Biochemist: The target is a tail assembly chaperone from Salinicoccus roseus, or possibly one domain of it: MTENKQNNVNQNNVVDLEFDDAYQDIGVRGEIFRLDLSDLALKKLSVRFRDTGIRLQELDTELNPDTATEEDIERIMDAIQSEMRQAIDKTFGEGEYDRLYKLAGGSTSNILKFINTVTNIIDDRREKQQKEAQQSKAQQHLKQKRRNAPKKTAGTKQ

The starting design is a 74-residue minibinder: MSEEEKEKKKAELYVNYAFSGKGGLGDIYAFVIKMRASGGKYSKEQKKELKDLLKEFVEKRKEYEKELEKIEKS

Predicted complex (target, then binder):
């Protein structure tokens, strides 16, 4: 006997709640990099990528044609690559920078583009969470005022 | 402009500076990789080529810094 009763109770006292995923997948030439956006991971990611951005900007100021030797330039570019590798591997797992680098065709510019994409995803998720917390708080206060106030309490204020 | 709006614009500006056109970090790194594949010795002509790449990068950074100041003042 096949009994299919699971959906019969959805019509009156059930609100279907849809959750946002606690991750974001990033597609690069058909391959996936999964960004963990759980609350704990999001906090660590925000600090990590902000710090990476600061260090990259500091390193690029050392690329000075008047003072830097060829050895200095190679060291600075290696340091830039190391910062990007550390950020990617700590975020996505060991070996993930190398996988990304091959997909990027060996282009450092493409790696920087990927890092910026991750940073934007992190910032957007944090901003969304902030807005939803503020809006939920405001709605709770508004619901309390509606319950206690007449319907005609018009906002005549500017 | 709010500090949050300024920070977003500054991040977008940096991305454009780092990725756009000739003289970006990508060009310098590609040159370094090429020199390593060739044994790491720089001829007189290659030292000049690297110096020219760095000059282009510095000019792009100056433009970036000017635009950054506009955002800070807005």
């Amino acid at each position: 006997m096949t009994e299919n009763k699971q959906n019969n109770v959805n019509q009156n006292n059930v609100v279907d709640l849809e959750f946002d995923d606690a991750y974001q997948d990033i597609g690069v030439r058909g391959e996936i990099f999964r960004l963990d956006l759980s609350d704990l991971a999001l906090k660590k990611l925000s600090v990590r990528f902000r710090d990476t951005g600061i260090r990259l900007q500091e390193l690029d100021t050392e690329l000075n044609p008047d003072t830097a030797t060829e050895e200095d330039i190679e060291r600075i570019m290696d340091a830039i690559q190391s910062e990007m590798r550390q950020a990617i591997d700590k975020t996505f797992g060991e070996g993930e920078y190398d996988r990304l680098y091959k997909l990027a065709g060996g282009s450092t510019s493409n790696i920087l583009k990927f890092i910026n994409t991750v940073t934007n995803i992190i910032d957007d998720r944090r901003e969304k969470q902030q807005k939803e917390a503020q809006q939920s708080k405001a709605q709770q206060h508004l619901k309390q005022k509606r319950r206690n106030a007449p319907k005609k309490t018009a906002g005549t204020k500017q | 402009m709010s500090e949050e709006e300024k920070e977003k614009k500054k991040a977008e500006l940096y991305v454009n500076y780092a990725f756009s056109g000739k003289g970006g970090l990508g060009d310098i790194y590609a040159f370094v990789i090429k020199m390593r594949a060739s044994g790491g010795k720089y001829s007189k002509e290659q030292k000049k080529e690297l110096k020219d790449l760095l000059k282009e990068f510095v000019e792009k950074r100056k433009e970036y810094e000017k635009e950054l100041e506009k955002i800070e003042k807005s």

Where do they meet?

Structural biologist: The structures here are models, so every effect on binding is a prediction, not a measurement. Three binder helices lie against a mostly helical site, where the target offers nonpolar L63, P65, I73, M77 and L112 alongside acidic D60, E70, E74 and D78.

Biochemist: Round one mutates the binder with V32I and I33E. What happens?

Structural biologist: On helix 2, V32 rests against target E74, while I33 has no steady partner. Computed binding goes up sharply, making this the running best. I32 also reaches target M77, and E33 hydrogen-bonds to the side chain and backbone of target T108. Fuller packing, polar anchoring or both could be responsible.

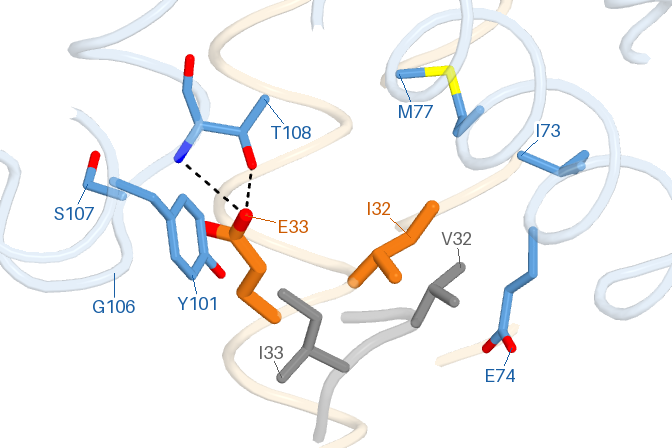
V32I and I33E near target E74, M77 and T108, with old side chains gray, new ones orange and target residues blue. Throughout, dashed lines are the polar contacts of just the one model drawn; the text goes by what most predictions agree on, which may be fewer bonds.

Biochemist: What about Y29L with L54M?

Structural biologist: Y29, on helix 2, touches target M77, Q81, M84 and T108, hydrogen-bonding to the backbone of the first two. L54, on helix 3, meets target L63, P65 and I73. Predicted binding is much weaker. M54 keeps those partners, but L29 loses the hydrogen bonds and target M84, so I suspect the missing tyrosine.

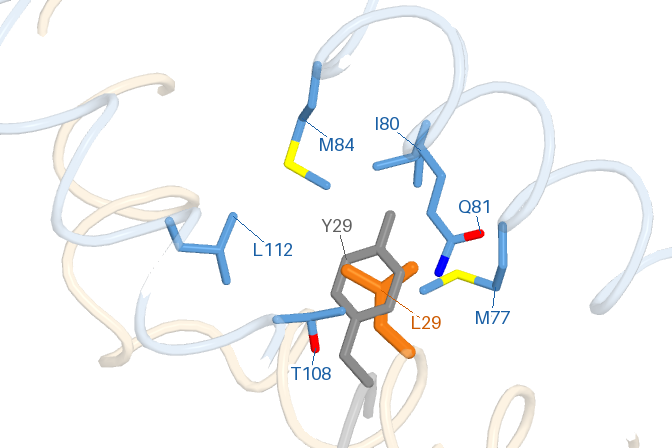
Y29L beside target M77, Q81, M84 and T108.

Biochemist: And A11G with G26A?

Structural biologist: A11, on helix 1, has no steady partner, and G26, on helix 2, grazes target S109 and L112. The pair is predicted to be harmless, but brings no gain and isn't kept. A26 forms a backbone hydrogen bond to target S109, while G11 stays unengaged. Glycine's cost to a helix might offset the added contact.

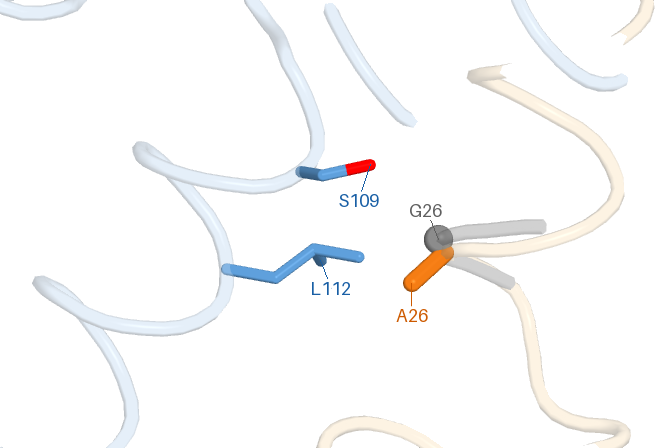
G26A beside target S109 and L112.

Biochemist: How do E33D and L54I fare?

Structural biologist: E33 hydrogen-bonds to target T108, and L54 lies against target L63, P65 and I73. Computed binding is about unchanged, and the running best stands. I54 keeps those contacts, while the shorter D33 only brushes target G106 and T108. The glutamate's hydrogen bonds may therefore be dispensable.

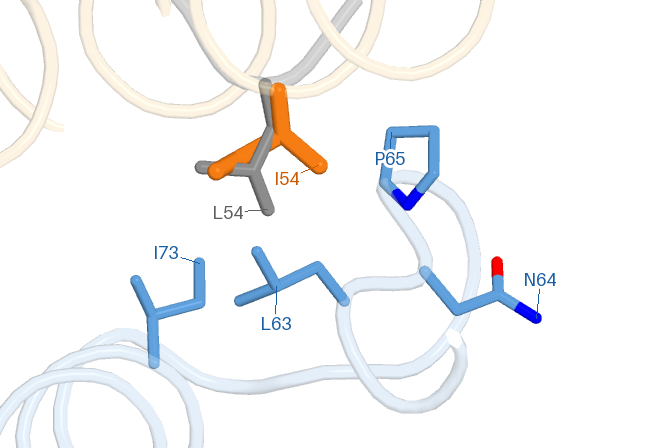
L54I among target L63, P65 and I73.

Biochemist: Round five brings R36L and R61M. What do the arginines do?

Structural biologist: R36, on helix 2, forms salt bridges with target E74 and D78, and R61, on helix 3, with target D60. The mutant is predicted to bind far worse. It docks differently, with L36 on target M77 and M61 lacking a steady partner. The charge pairs probably help position the binder.

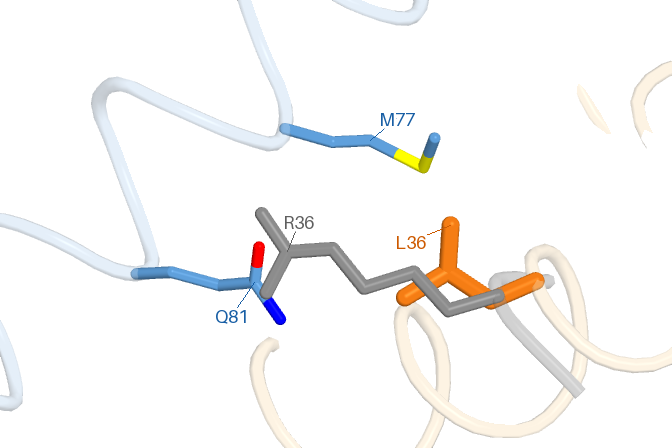
R36L near target M77 and Q81, with the old binder overlaid on the new pose.

Biochemist: What comes of Y29I and K51M?

Structural biologist: Y29 bonds to the target backbone at M77 and Q81, and K51, on helix 3, touches target P65. This is a much poorer predicted binder. It shifts, M51 meets target I73, and I29 loses the hydrogen bonds and target M84. Like leucine, isoleucine lacks tyrosine's reach and hydroxyl, a plausible common cause.

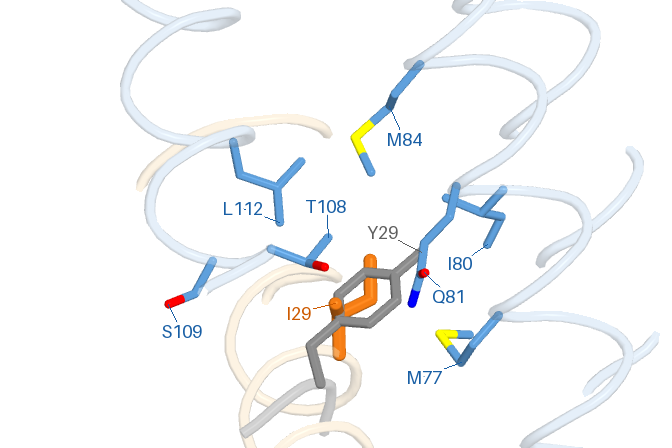
Y29I near target M77, Q81, M84 and T108.

Biochemist: And K8L with K55R?

Structural biologist: In the running best, K8 on helix 1 only grazes target D123, and K55 on helix 3 touches target P65. The pair is predicted to be helpful and joins the running best. L8 nestles against target S46, R50 and R126, while R55 stays on target P65. Binder E7 gains target R50, and binder A11 and E12 gain target F49. Helix 1 may be better seated, though neither mutation is tested alone.

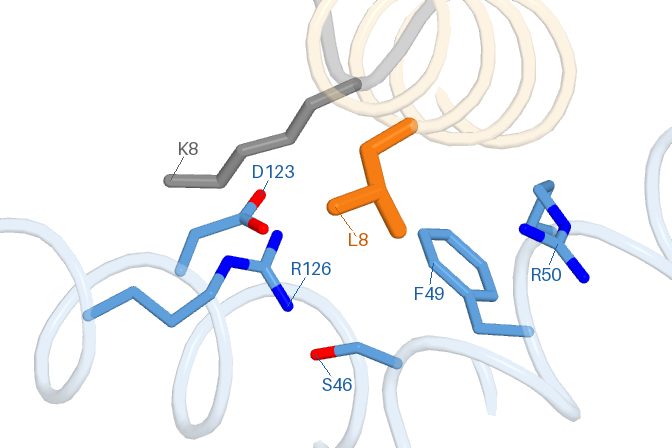
K8L among target S46, F49, R50 and R126.

Biochemist: What do A11G and L50F do to that design?

Structural biologist: A11 now touches target F49, and L50, on helix 3, meets target E70 and I73. Computed binding goes down. In a different pose, F50 lies among target L63, I73, I76, M77 and I80, and G11 makes only glancing contacts. The ring may not fit the original arrangement, or glycine may loosen helix 1.

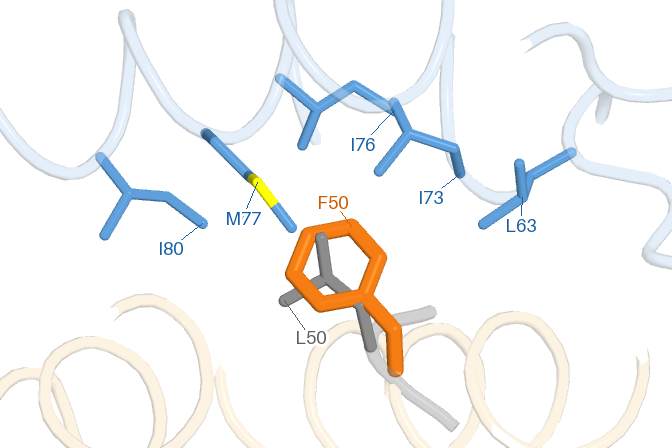
L50F among target L63, I73, I76, M77 and I80, with the old binder overlaid on the new pose.

Biochemist: How about L8Y and Y14K?

Structural biologist: L8 touches target S46, R50 and R126. Y14, also on helix 1, lies along target L56, Q57 and D60, hydrogen-bonding to the last. Predicted binding is far weaker. Y8 meets target S46 and F49 and bonds to target R126. K14 touches target G53 and bonds to target Q57, but leaves L56 and D60. Losing that aromatic packing may outweigh the new bonds.

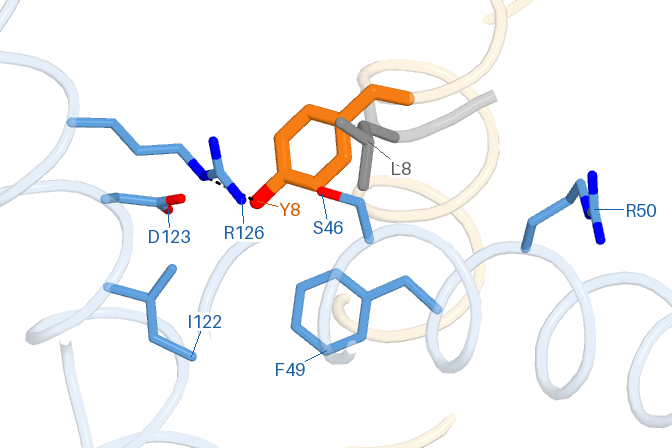
L8Y near target S46, F49 and R126.

Biochemist: Round ten pairs L8Q with R61I. What follows?

Structural biologist: L8 sits by target S46, R50 and R126, while R61 pairs with target D60 and bonds to the target backbone at D60 and L63. Computed binding goes down steeply. The binder docks differently, with Q8 skimming target L37 and its surroundings and I61 on target F49 and G53. Two separate anchors are probably lost together.

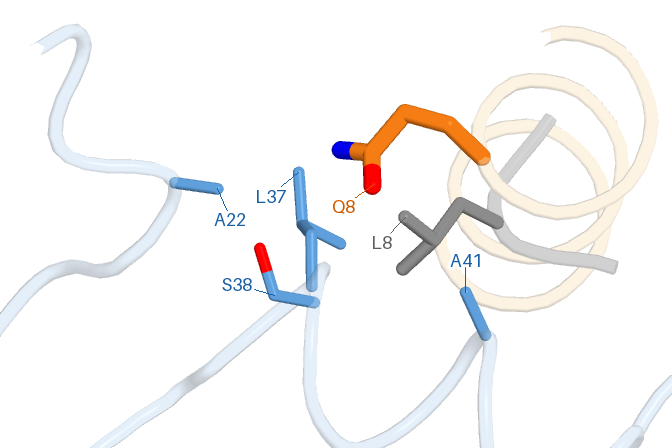
L8Q near target A22, L37, S38 and A41, with the old binder overlaid on the new pose.

Biochemist: And L8A with L50Y?

Structural biologist: L8 reaches target S46, R50 and R126, and L50 covers target E70 and I73. The pair is predicted to be very harmful. A8 has no steady contact, and Y50 retains only target I73. Alanine seems too short, and tyrosine may fit poorly.

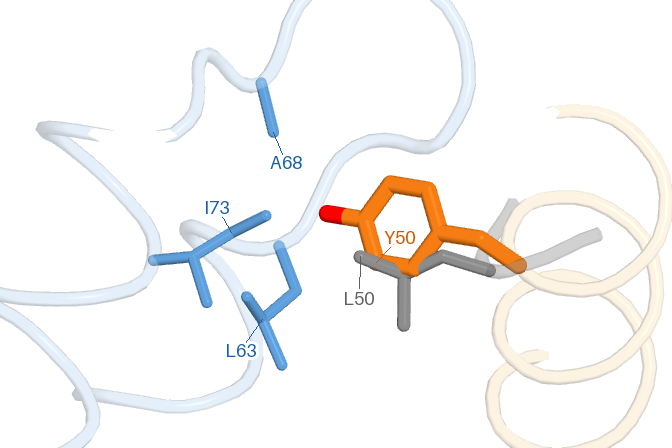
L50Y near target L63, A68 and I73, with the old binder overlaid on the new pose.

Biochemist: What about A11Y and Y14N?

Structural biologist: A11 faces target F49, and Y14 spans target L56, Q57 and D60. The result is a far poorer predicted binder. The pose changes, putting Y11 on target L42, L45 and I122, and N14 on target S46 and F49. Moving the bulk along helix 1 likely spoils its fit.

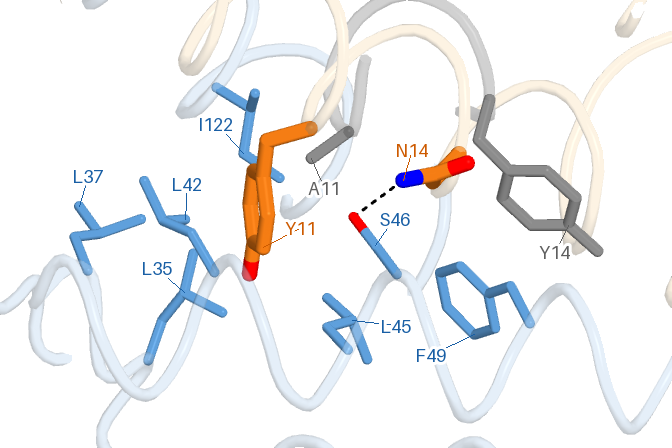
A11Y and Y14N near target L42, L45, S46 and F49, with the old binder overlaid on the new pose.

Biochemist: And Y14L with I32R?

Structural biologist: Y14 hydrogen-bonds to target D60, and I32 touches target E74 and M77. This design is predicted to bind much worse. In another pose, L14 meets target S46, F49 and R50, while R32 bonds to target Q81 and the M77 backbone without pairing with E74. Every replacement of Y14 has lost target D60, suggesting that this contact matters.

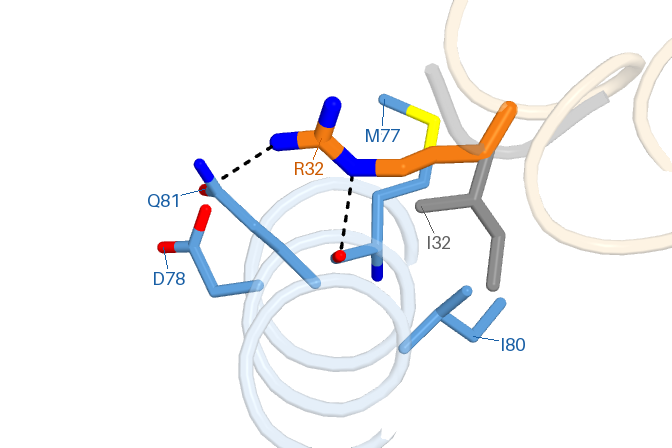
I32R near target M77, I80 and Q81, with the old binder overlaid on the new pose.

Biochemist: How do E12M and F19L turn out?

Structural biologist: Both sit on helix 1. E12 touches target F49 and pairs with target R126, though close to the target's like-charged D123. F19 contacts target L56, M84, L112 and I115. Predicted binding is weaker. M12 lies on target T119, I122 and D123, and L19 keeps only target L112 and I115. Relieving the repulsion apparently doesn't repay the lost salt bridge and ring contacts.

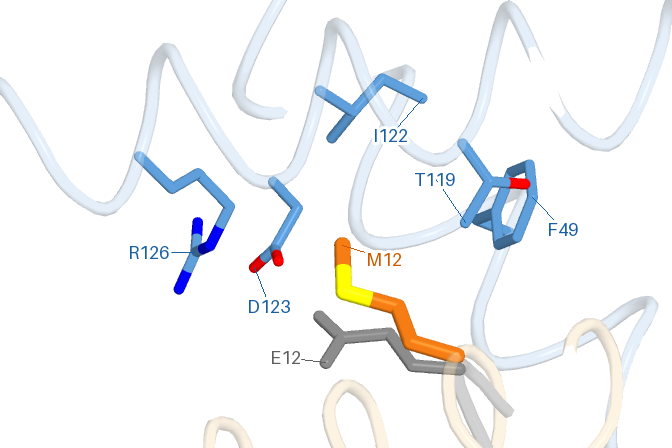
E12M near target T119, I122, D123 and R126.

Biochemist: Round fifteen has L25V and I32V. What changes?

Structural biologist: On helix 2, L25 touches target M77 and I80, and I32 touches target E74 and M77. Computed binding goes down a long way. The binder shifts, leaving V25 just brushing target M84 and V32 on target M77 and Q81. The shorter side chains probably underfill this patch.

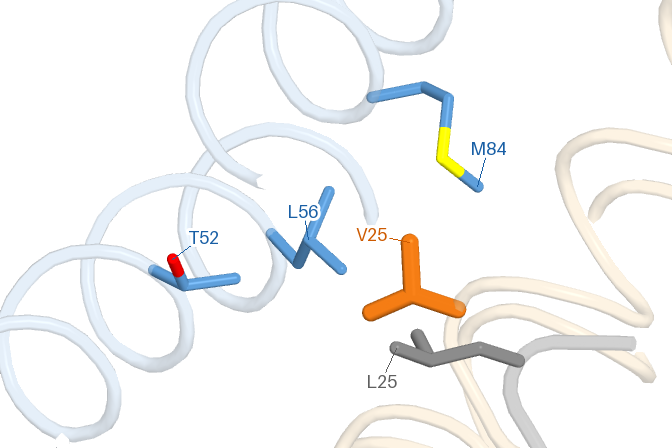
L25V near target T52, L56 and M84, with the old binder overlaid on the new pose.

Biochemist: And L25Q with L54F?

Structural biologist: L25 covers target M77 and I80, while L54 meets target I73 and the loop from L63 to P65. These mutations are predicted to be harmful. The pose shifts, Q25 has no steady partner, and F54 moves onto target L56, L59, D60, I76 and I80. Polarity at one position or bulk at the other could explain it.

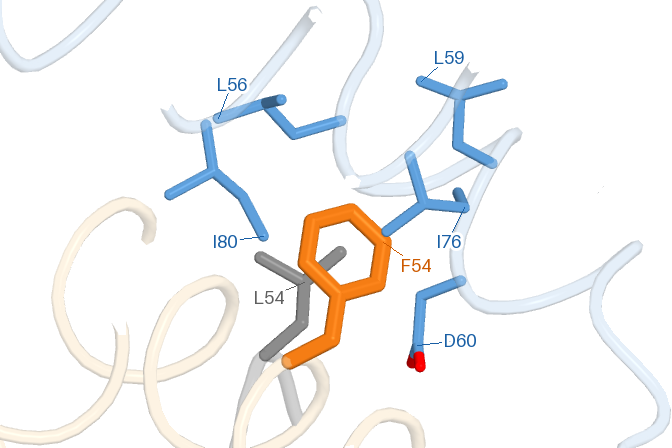
L54F among target L56, L59, I76 and I80, with the old binder overlaid on the new pose.

Biochemist: What about I28Y and Y64N?

Structural biologist: I28, on helix 2, touches target M77, and Y64, on helix 3, hydrogen-bonds to target Q57. The mutant is predicted to bind worse. It sits differently, with Y28 against target L56, I80 and M84 and N64 disengaged. Crowding by the new ring or the lost bond may contribute.

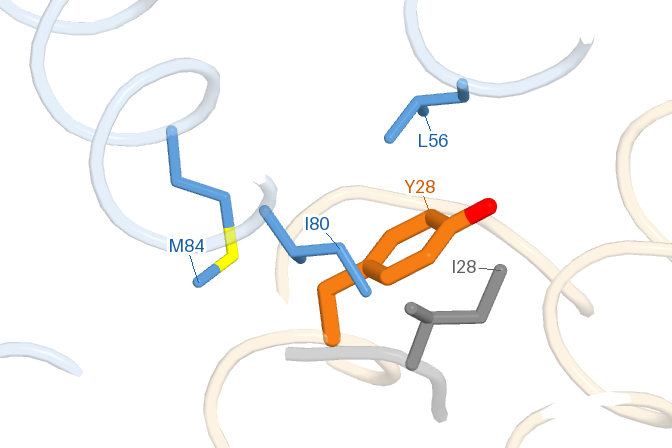
I28Y near target L56, I80 and M84, with the old binder overlaid on the new pose.

Biochemist: And F19W with R61N?

Structural biologist: F19 sits among target L56, M84, L112 and I115, and R61 holds target D60. Predicted binding is much weaker. In a changed pose, W19 contacts target F49, M84, A87, I88 and I115, while N61 merely grazes target G53. The larger ring may need a different seat just as the salt bridge disappears.

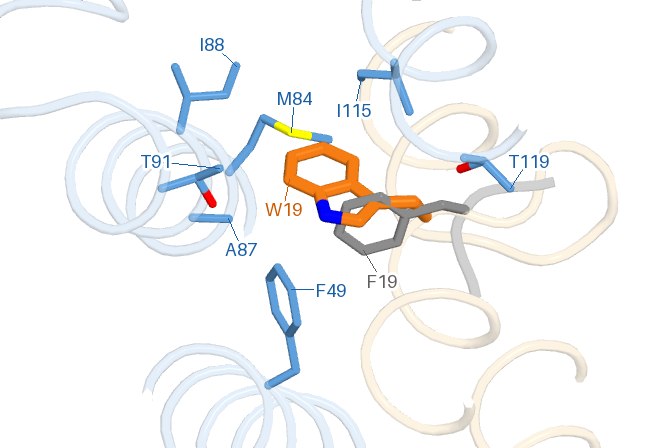
F19W among target F49, M84, I88 and I115, with the old binder overlaid on the new pose.

Biochemist: Which design comes out best overall?

Structural biologist: The one from round seven, carrying V32I, I33E, K8L and K55R. It is a far better predicted binder than the start, with a confidently modeled interface: MSEEEKELKKAELYVNYAFSGKGGLGDIYAFIEKMRASGGKYSKEQKKELKDLLREFVEKRKEYEKELEKIEKS

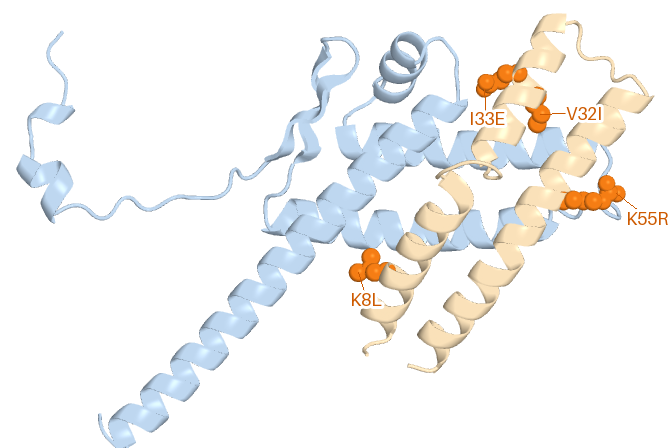
The final complex, with the target pale blue, the binder pale orange and side chains that differ from the start as orange spheres.

Biochemist: So what does this target want from a binder?

Structural biologist: The mutations come in pairs, so individual roles are inferred. The predictions favor a nonpolar center, with binder L25, I28 and I32 around target M77, binder F19 against target L56, M84, L112 and I115, and medium aliphatic side chains at binder positions 50 and 54 by target I73. Near target F49 and R50, they favor leucine at binder position 8 and alanine at 11.

Binder Y14 and Y29 combine ring packing with hydrogen bonds, while binder R36 and R61 answer the target's acidic E74, D78 and D60. Binder position 33 appears to tolerate either acidic residue, and 54 either leucine or isoleucine.

The predictions argue against replacing those tyrosines or arginines, shortening the nonpolar contacts or making them polar, and adding larger rings at binder positions 11, 19, 28, 50 or 54. Such rings often find new partners, but in displaced poses with weaker predicted binding.